Designing a minibinder against SatD

The target was SatD from Methanomicrobiaceae, possibly a single domain of it: MSKRLFAALTGDLTDYSKLEEEDRINYVNCLREILSILKERGLIYQIFRGDSFQAVLPSPGDALSTALIIRAYIISRKFDSKSKIRPDVRIAIGVGGIDHYNEENISSSDGEAFRNSGPELDRMDKKRQKTVIKTNFPEVNRELKTECALLDAVISKWTSNQAEVVYYTLSGKNQTETAKILNISQSNVSSKLNSANFDSFKVMIERYRELIDGAEQ

The starting design was a 90-residue minibinder: MSEEAKYVLEVIEDVVKEEGDKKYQKEKKKSFRNFLKSQGYKVKNVSDEVIDKFALIPGFGVHLPMLIIVFAMEADDPPEEKKELGKLRR

Predicted starting complex, target first:
């Protein structure tokens, strides 16, 4: 029987320690909010040390889109204070098997997916990298290394308003639904998606899934 | 060039070193810069040697749209679909 693959996501809020306490509390609340929403869609997660999380997806092909949903949500948030710090989250995606899996205490779980996720977060350049992906397939890793660098470069230019529209679109809302939720015109939604280069992200999400599905065979 | 674009180039250099020239050697090639010009892309801020390395990365065709976005390679004449986007700014 082929080894079943999972995705483990390990991440932390960028620049958390540089914020005043009120902003830190709001930042963590935003993280809790998006992970709770994703839990209703099958994500299993834990938050630890205030600003860090670990999560598991039994469908590893969904890991990139899930990471991008989390980042888009966090980037779209605004602090109440005069802080100039841009909210974002670093996420290391580890793809692999899981030896032991405890839904109520992910930190006690073990396996390749976790070994490909947690240590990779520690290796990330804090200023230059926000999304990395590691599998046990070197050819897949080589292609995704460039993909992750490119997506990070494009995401670095998102405004909070662009990220908000991207969030709803990745979450499955069409442009009419997104416009209603945000109380803006549908043409404004379309313009923001274009400025965020959303069509290029769709291509990357589809390619990631193809690479993971191919590796699972 | 932006700091983000510089980082992407560092990653591409590393990936290309690991991959070698196998893919590039298999294909009949004109300069990749000349290929981009034939497709209407304006090449700027990047040397010919660096642009030719883009063709060596795994998944190059999938990455081409984001490579254009990151390195500000603009078409000499925008595609017809860009006219629709201009209407949306009103």
């Amino acid at each position: 029987m082929s080894k079943r693959l999972f995705a483990a996501l390990t991440g932390d809020l960028t620049d958390y320690s540089k914020l005043e306490e009120e902003d830190r509390i709001n930042y963590v609340n935003c993280l809790r909010e998006i992970l709770s929403i994703l839990k209703e869609r099958g994500l299993i997660y834990q938050i630890f040390r205030g600003d860090s999380f670990q999560a598991v997806l039994p469908s590893p092909g969904d890991a990139l889109s899930t990471a991008l949903i989390i980042r888009a949500y966090i980037i779209s948030r605004k602090f109440d204070s005069k802080s100039k710090i841009r909210p974002d989250v670093r996420i290391a995606i580890g793809v692999g098997g899981i030896d032991h899996y405890n839904e109520e205490n992910i930190s006690s779980s073990d396996g390749e997916a976790f070994r490909n996720s947690g240590p990779e977060l520690d290796r990330m350049d804090k200023k230059r990298q926000k999304t990395v992906i590691k599998t046990n397939f070197p050819e897949v890793n080589r292609e995704l290394k460039t993909e992750c660098a490119l997506l990070d470069a494009v995401i670095s230019k998102w405004t909070s308003n662009q990220a908000e529209v991207v969030y709803y679109t990745l979450s499955g809302k069409n442009q009419t639904e997104t416009a209603k939720i945000l109380n803006i015109s549908q043409s404004n939604v379309s313009s923001k998606l274009n400025s965020a280069n959303f069509d290029s992200f769709k291509v990357m999400i589809e390619r990631y899934r193809e690479l993971i599905d191919g590796a699972e065979q | 060039m932006s700091e983000e674009a510089k980082y992407v180039l560092e990653v591409i250099e590393d990936v290309v070193k690991e991959e070698g020239d196998k893919k590039y050697q298999k294909e009949k090639k004109k300069s990749f810069r000349n290929f981009l010009k034939s497709q209407g892309y304006k090449v700027k801020n990047v040397s010919d040697e660096v642009i030719d390395k883009f063709a060596l990365i795994p998944g190059f065709g999938v990455h081409l749209p984001m490579l254009i976005i990151v390195f500000a390679m603009e078409a000499d004449d925008p595609p017809e679909e860009k006219k629709e986007l201009g209407k949306l700014r009103r």

The site centred on the target's helical stretch from R142 to K157, with a nonpolar middle and charged ends. Binder helix 1 laid Y7, V8 and V11 against target A149, while binder helix 4 gathered H63, M66, L67 and V70 around target L150. At the rim, binder glutamates paired with target R128, R142 and K157.

All structures and binding outcomes here were computed predictions, not measurements. Each trial altered the template, meaning the best design so far, and was compared with it.

Trial 1 made G59→Y, at a binder loop glycine that grazed target E143. With this substitution, the binder was predicted to bind far less readily. No reliable pose emerged, so any reason was a guess, but the loop may have lacked room for a ring or needed glycine's backbone freedom.

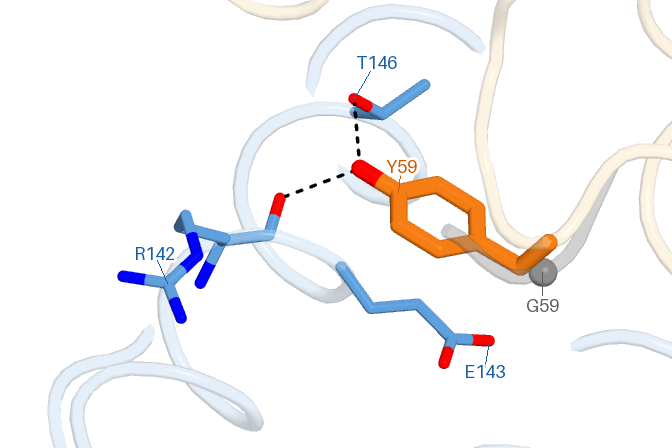
G59→Y near target R142, E143 and T146, with the old side chain gray, the new one orange and target residues blue. Throughout, dashed lines are the polar contacts of just the one model drawn; the description keeps to bonds found in a majority of the models.

Trial 2 made N45→D, at a binder loop position with no lasting target contact. The variant's predicted affinity came out ahead, and it became the template. The aspartate also stayed off the target, and binder E4 lost its salt bridge to target K157, so the contacts did not explain the gain.

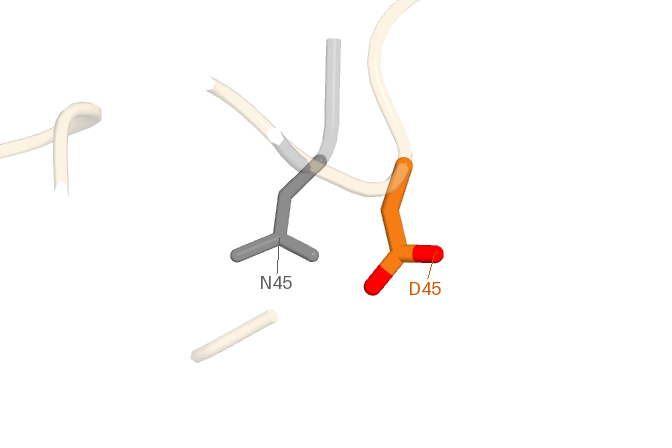
N45→D, with no target residue near enough to draw.

Trial 3 made G59→S, at the glycine beside target E143. The prediction was far worse. Serine hydrogen-bonded to target E143 and R207, but binder P58 came off E143 and binder H63 lost a hydrogen bond to its backbone. Even a small side chain apparently disturbed this loop, at a cost the new bonds did not repay.

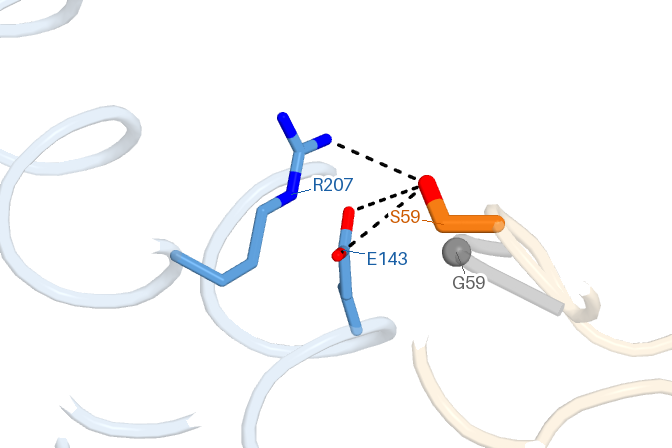
G59→S beside target E143 and R207.

Trial 4 made K82→F in binder helix 5, where the lysine had no regular target partner. The variant roughly kept its predicted affinity and was not adopted. Phenylalanine found no partner either, which probably explained why so different a side chain mattered so little.

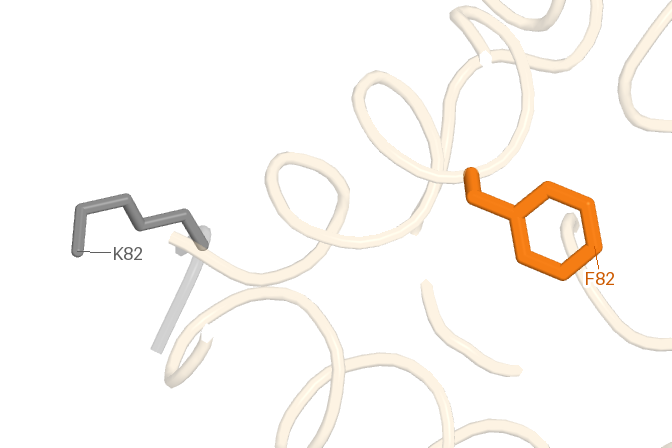
K82→F, with the old binder laid onto the new pose and no target residue in range.

Trial 5 combined V11→S and G59→L. The binder's valine had rested on target K145, T146 and A149, and its glycine had skimmed E143. The modelled binder now bound far less readily, and it had no dependable pose. Lost nonpolar packing and a disturbed loop were both plausible causes, but the trial could not separate them.

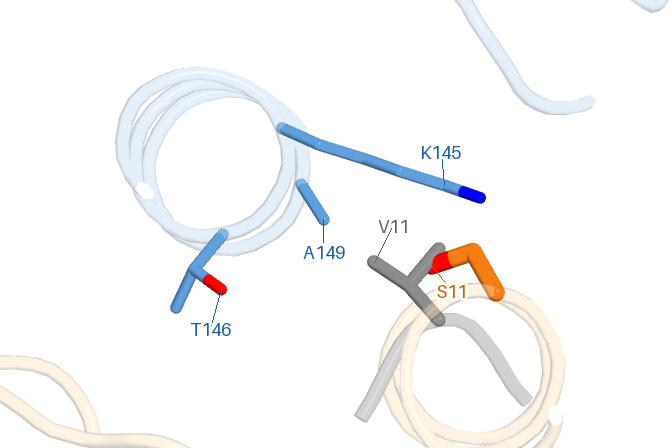
V11→S beside target K145, T146 and A149.

Trial 6 made D52→N in binder helix 3, at a residue without sustained target contact. Set against the template, computed affinity fell far behind. The asparagine likewise stayed clear, while binder H63 lost its hydrogen bond and binder E18 and M73 gained contacts. These mixed shifts gave no clear explanation, though the charge may have mattered within the binder's own fold.

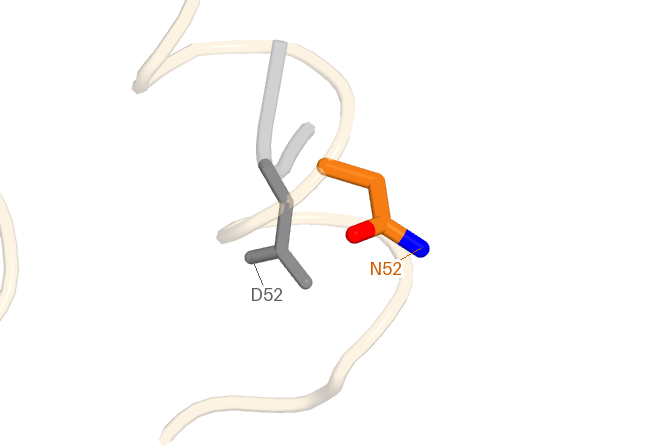
D52→N, with the old binder laid onto the new pose and no target residue nearby.

Trial 7 made S2→Y near the binder's amino terminus, where serine brushed target K157. The predicted result was worse. Tyrosine settled on nothing, and binder H63 lost its bond to the target E143 backbone. That bond had also vanished harmlessly in trial 4, so the cause remained unclear.

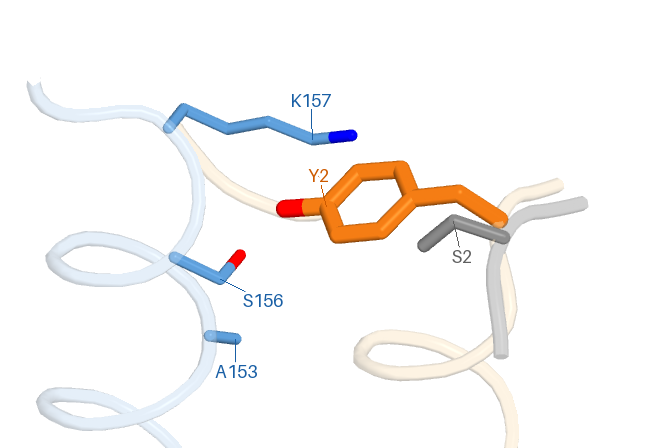
S2→Y near target A153, S156 and K157.

Trial 8 paired Y7→N with V11→S. The binder's tyrosine had lain against target R128, Q129 and A149, hydrogen-bonding to Q129, and its valine had covered K145, T146 and A149. The variant lost much of its predicted affinity and could not be placed with confidence. Small polar side chains probably stripped helix 1 of its packing surface, although neither substitution was tested alone.

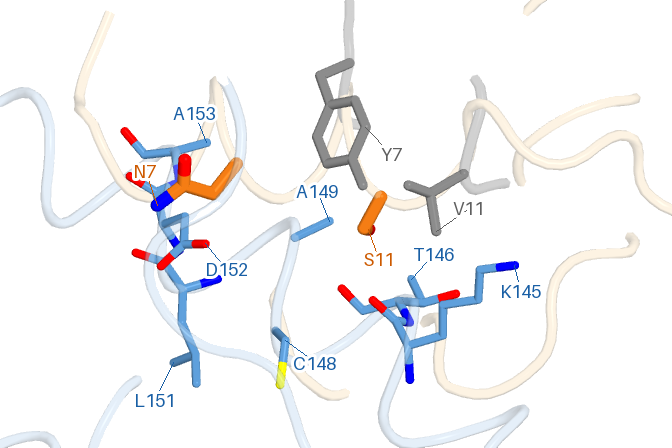
Y7→N and V11→S, laid onto the earlier design's pose, near target K145, T146, A149 and A153.

Trial 9 combined D14→E and L67→Y. Binder D14 had just reached target K145, and binder L67 had sat on target L150. The binder was now expected to bind less readily. The longer glutamate formed a salt bridge with K145 and tyrosine still met L150, but binder H63 lost its hold on target E143 and T146. Perhaps the bulkier ring crowded the centre, though either substitution could have been responsible.

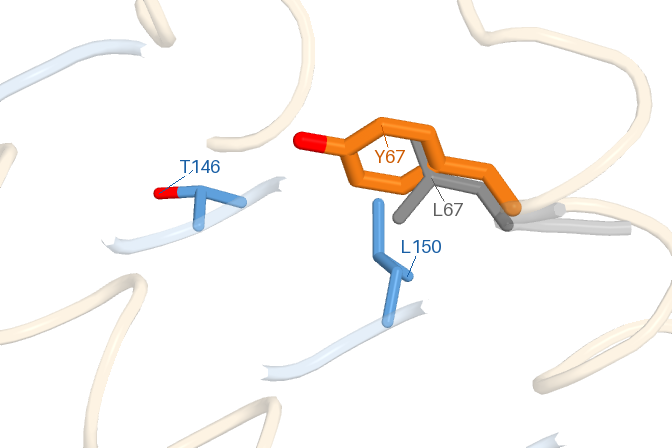
L67→Y beside target T146 and L150.

Trial 10 combined E19→N and H63→S. In the template, binder E19 only grazed target R142, whereas binder H63 bonded to the E143 backbone and pressed against T146, E147, L150 and M204. Predicted affinity came out ahead, and both substitutions joined N45→D in the template. The asparagine had no stable contact, and the serine touched the target only lightly. Binder V62 gained packing on target E147 and V203, and binder E18 formed a salt bridge with target R142, although binder M66 lost some contacts. A smaller residue at 63 may have let helix 4 settle differently, but the credit belonged to the pair.

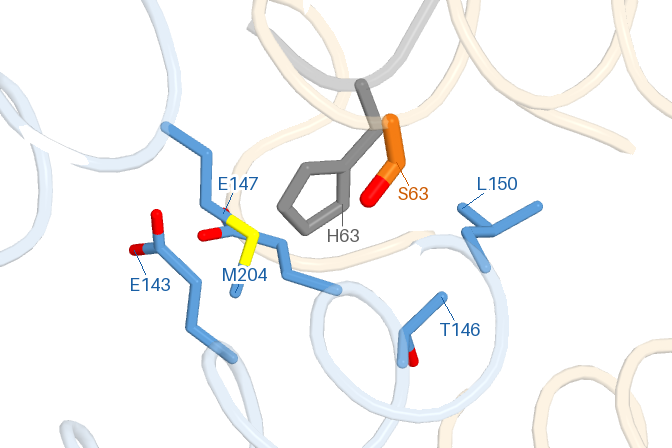
H63→S among target E143, T146, E147, L150 and M204.

Trial 11 made Q39→K in binder helix 2, where glutamine had no consistent target contact. The computed verdict was worse. Lysine made none either, but binder E18 lost its grip on target R142. Any effect was presumably indirect, and the contacts did not show how it arose.

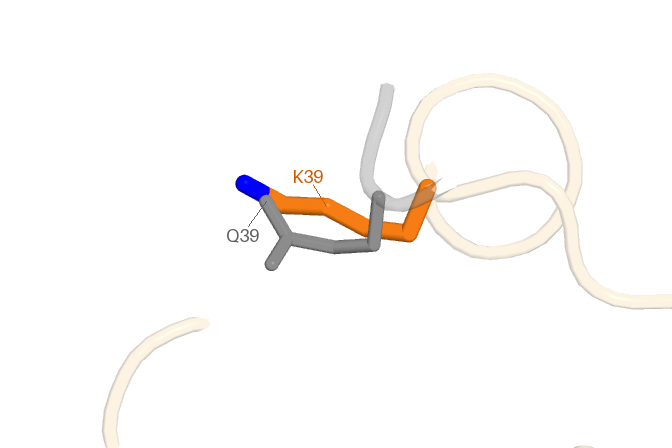
Q39→K, with no target residue close enough to show.

Trial 12 combined G59→S and R89→Y. Binder G59 lightly touched target E143 and E147, while binder R89 lay off the interface. The variant lost predicted affinity. Serine leaned on E143, tyrosine stayed unengaged, and binder V15 and E18 lost packing on target R142. This fitted the earlier sensitivity of position 59, without excluding a contribution from R89→Y.

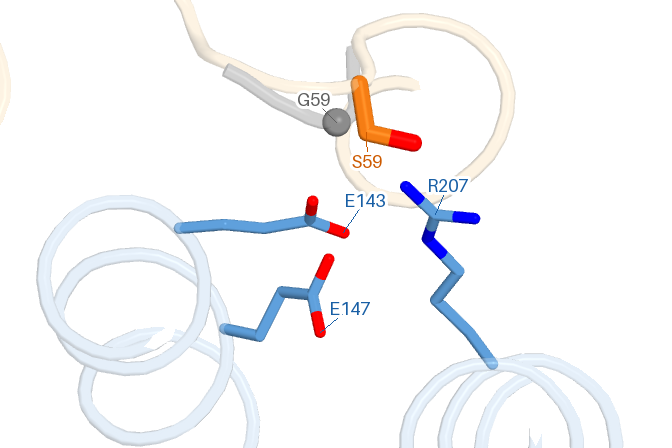
G59→S beside target E143, E147 and R207.

Trial 13 made G61→D in binder helix 4, where glycine had no persistent target contact. The binder was predicted to bind about as before, and the template stayed. Aspartate formed a salt bridge with target R207, while binder V62 slipped off target M204. The lost packing, or the cost of pulling water away from the charges, may have cancelled any benefit.

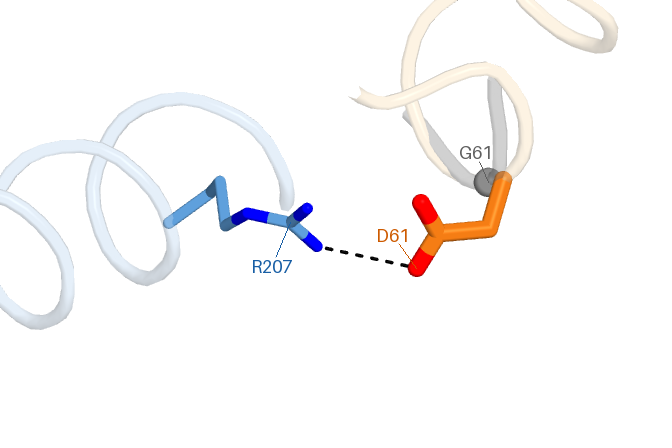
G61→D beside target R207.

Trial 14 paired V15→S with P58→R. Both binder residues had rested on target R142, with the valine's backbone hydrogen-bonding to it and the proline also meeting E143. Modelled affinity came out far behind the template's, and no trustworthy pose was found. Arginine may have been repelled by R142, or losing valine's packing or proline's rigidity may have loosened this edge.

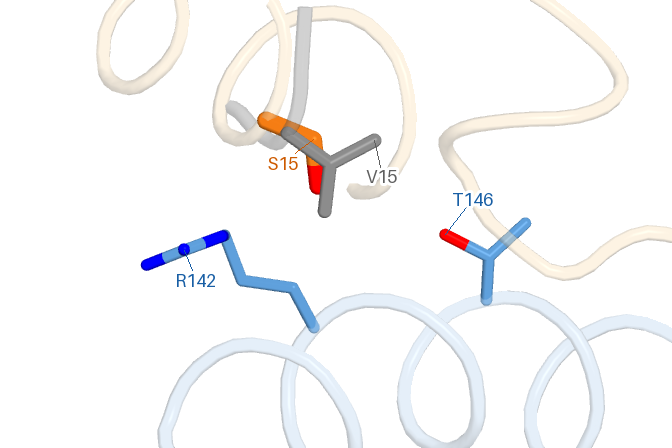
V15→S beside target R142 and T146.

Trial 15 made E18→N, at the binder glutamate that lay against target R142 in a salt bridge. The prediction showed no real difference, and the template was retained. Asparagine held no contact, suggesting that this rim salt bridge was worth little and that its loss alone did not explain trial 11.

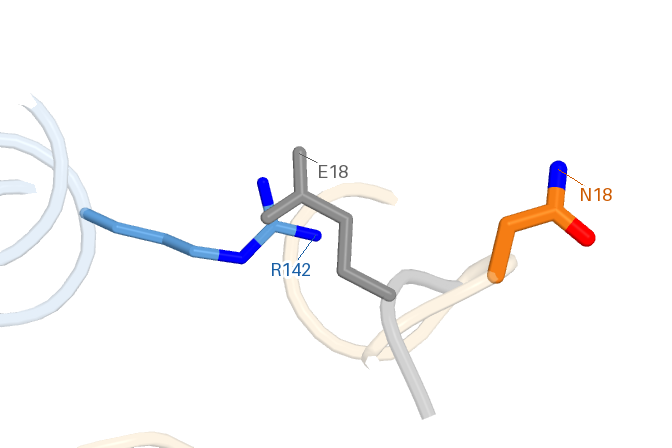
E18→N near target R142.

The best design was that of trial 10, carrying E19→N, N45→D and H63→S, and it was predicted to bind far better than the start, with a confidently modelled interface.

Its sequence was: MSEEAKYVLEVIEDVVKENGDKKYQKEKKKSFRNFLKSQGYKVKDVSDEVIDKFALIPGFGVSLPMLIIVFAMEADDPPEEKKELGKLRR

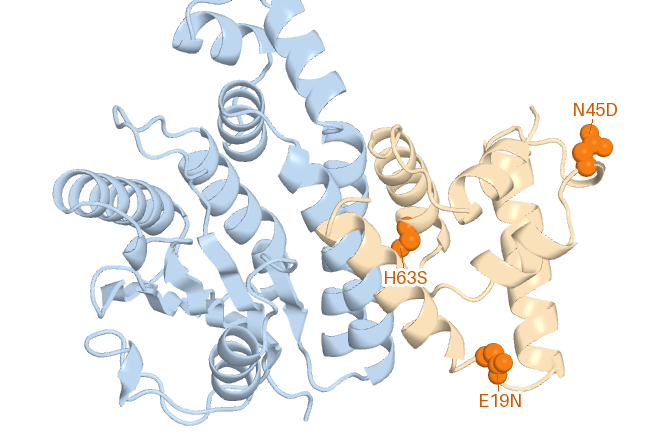
The final complex, with the target pale blue, the binder pale orange and side chains that differ from the start as orange spheres.

The predictions favored a binder that covered target A149, L150 and A153 with nonpolar side chains from two helices. Helix 1 supplied aromatic Y7 and compact V8 and V11, and helix 4 supplied M66, L67 and V70, flanked by V62 and M73. At the edge, they favored binder V15 and P58 against target R142, and glycine at 59, since every variant replacing it fell behind. They also favored serine at binder position 63 together with asparagine at 19, and aspartates at 45 and 52 for reasons the contacts did not reveal.

The changes to avoid, by these predictions, were side chains at binder position 59 and, on the weaker evidence of paired substitutions, small polar residues at 7, 11 and 15, arginine at 58 and tyrosine at 67. Salt bridges to target R142 and R207 appeared optional, so preserving nonpolar packing and loop shape looked more valuable than adding charged pairs at the rim.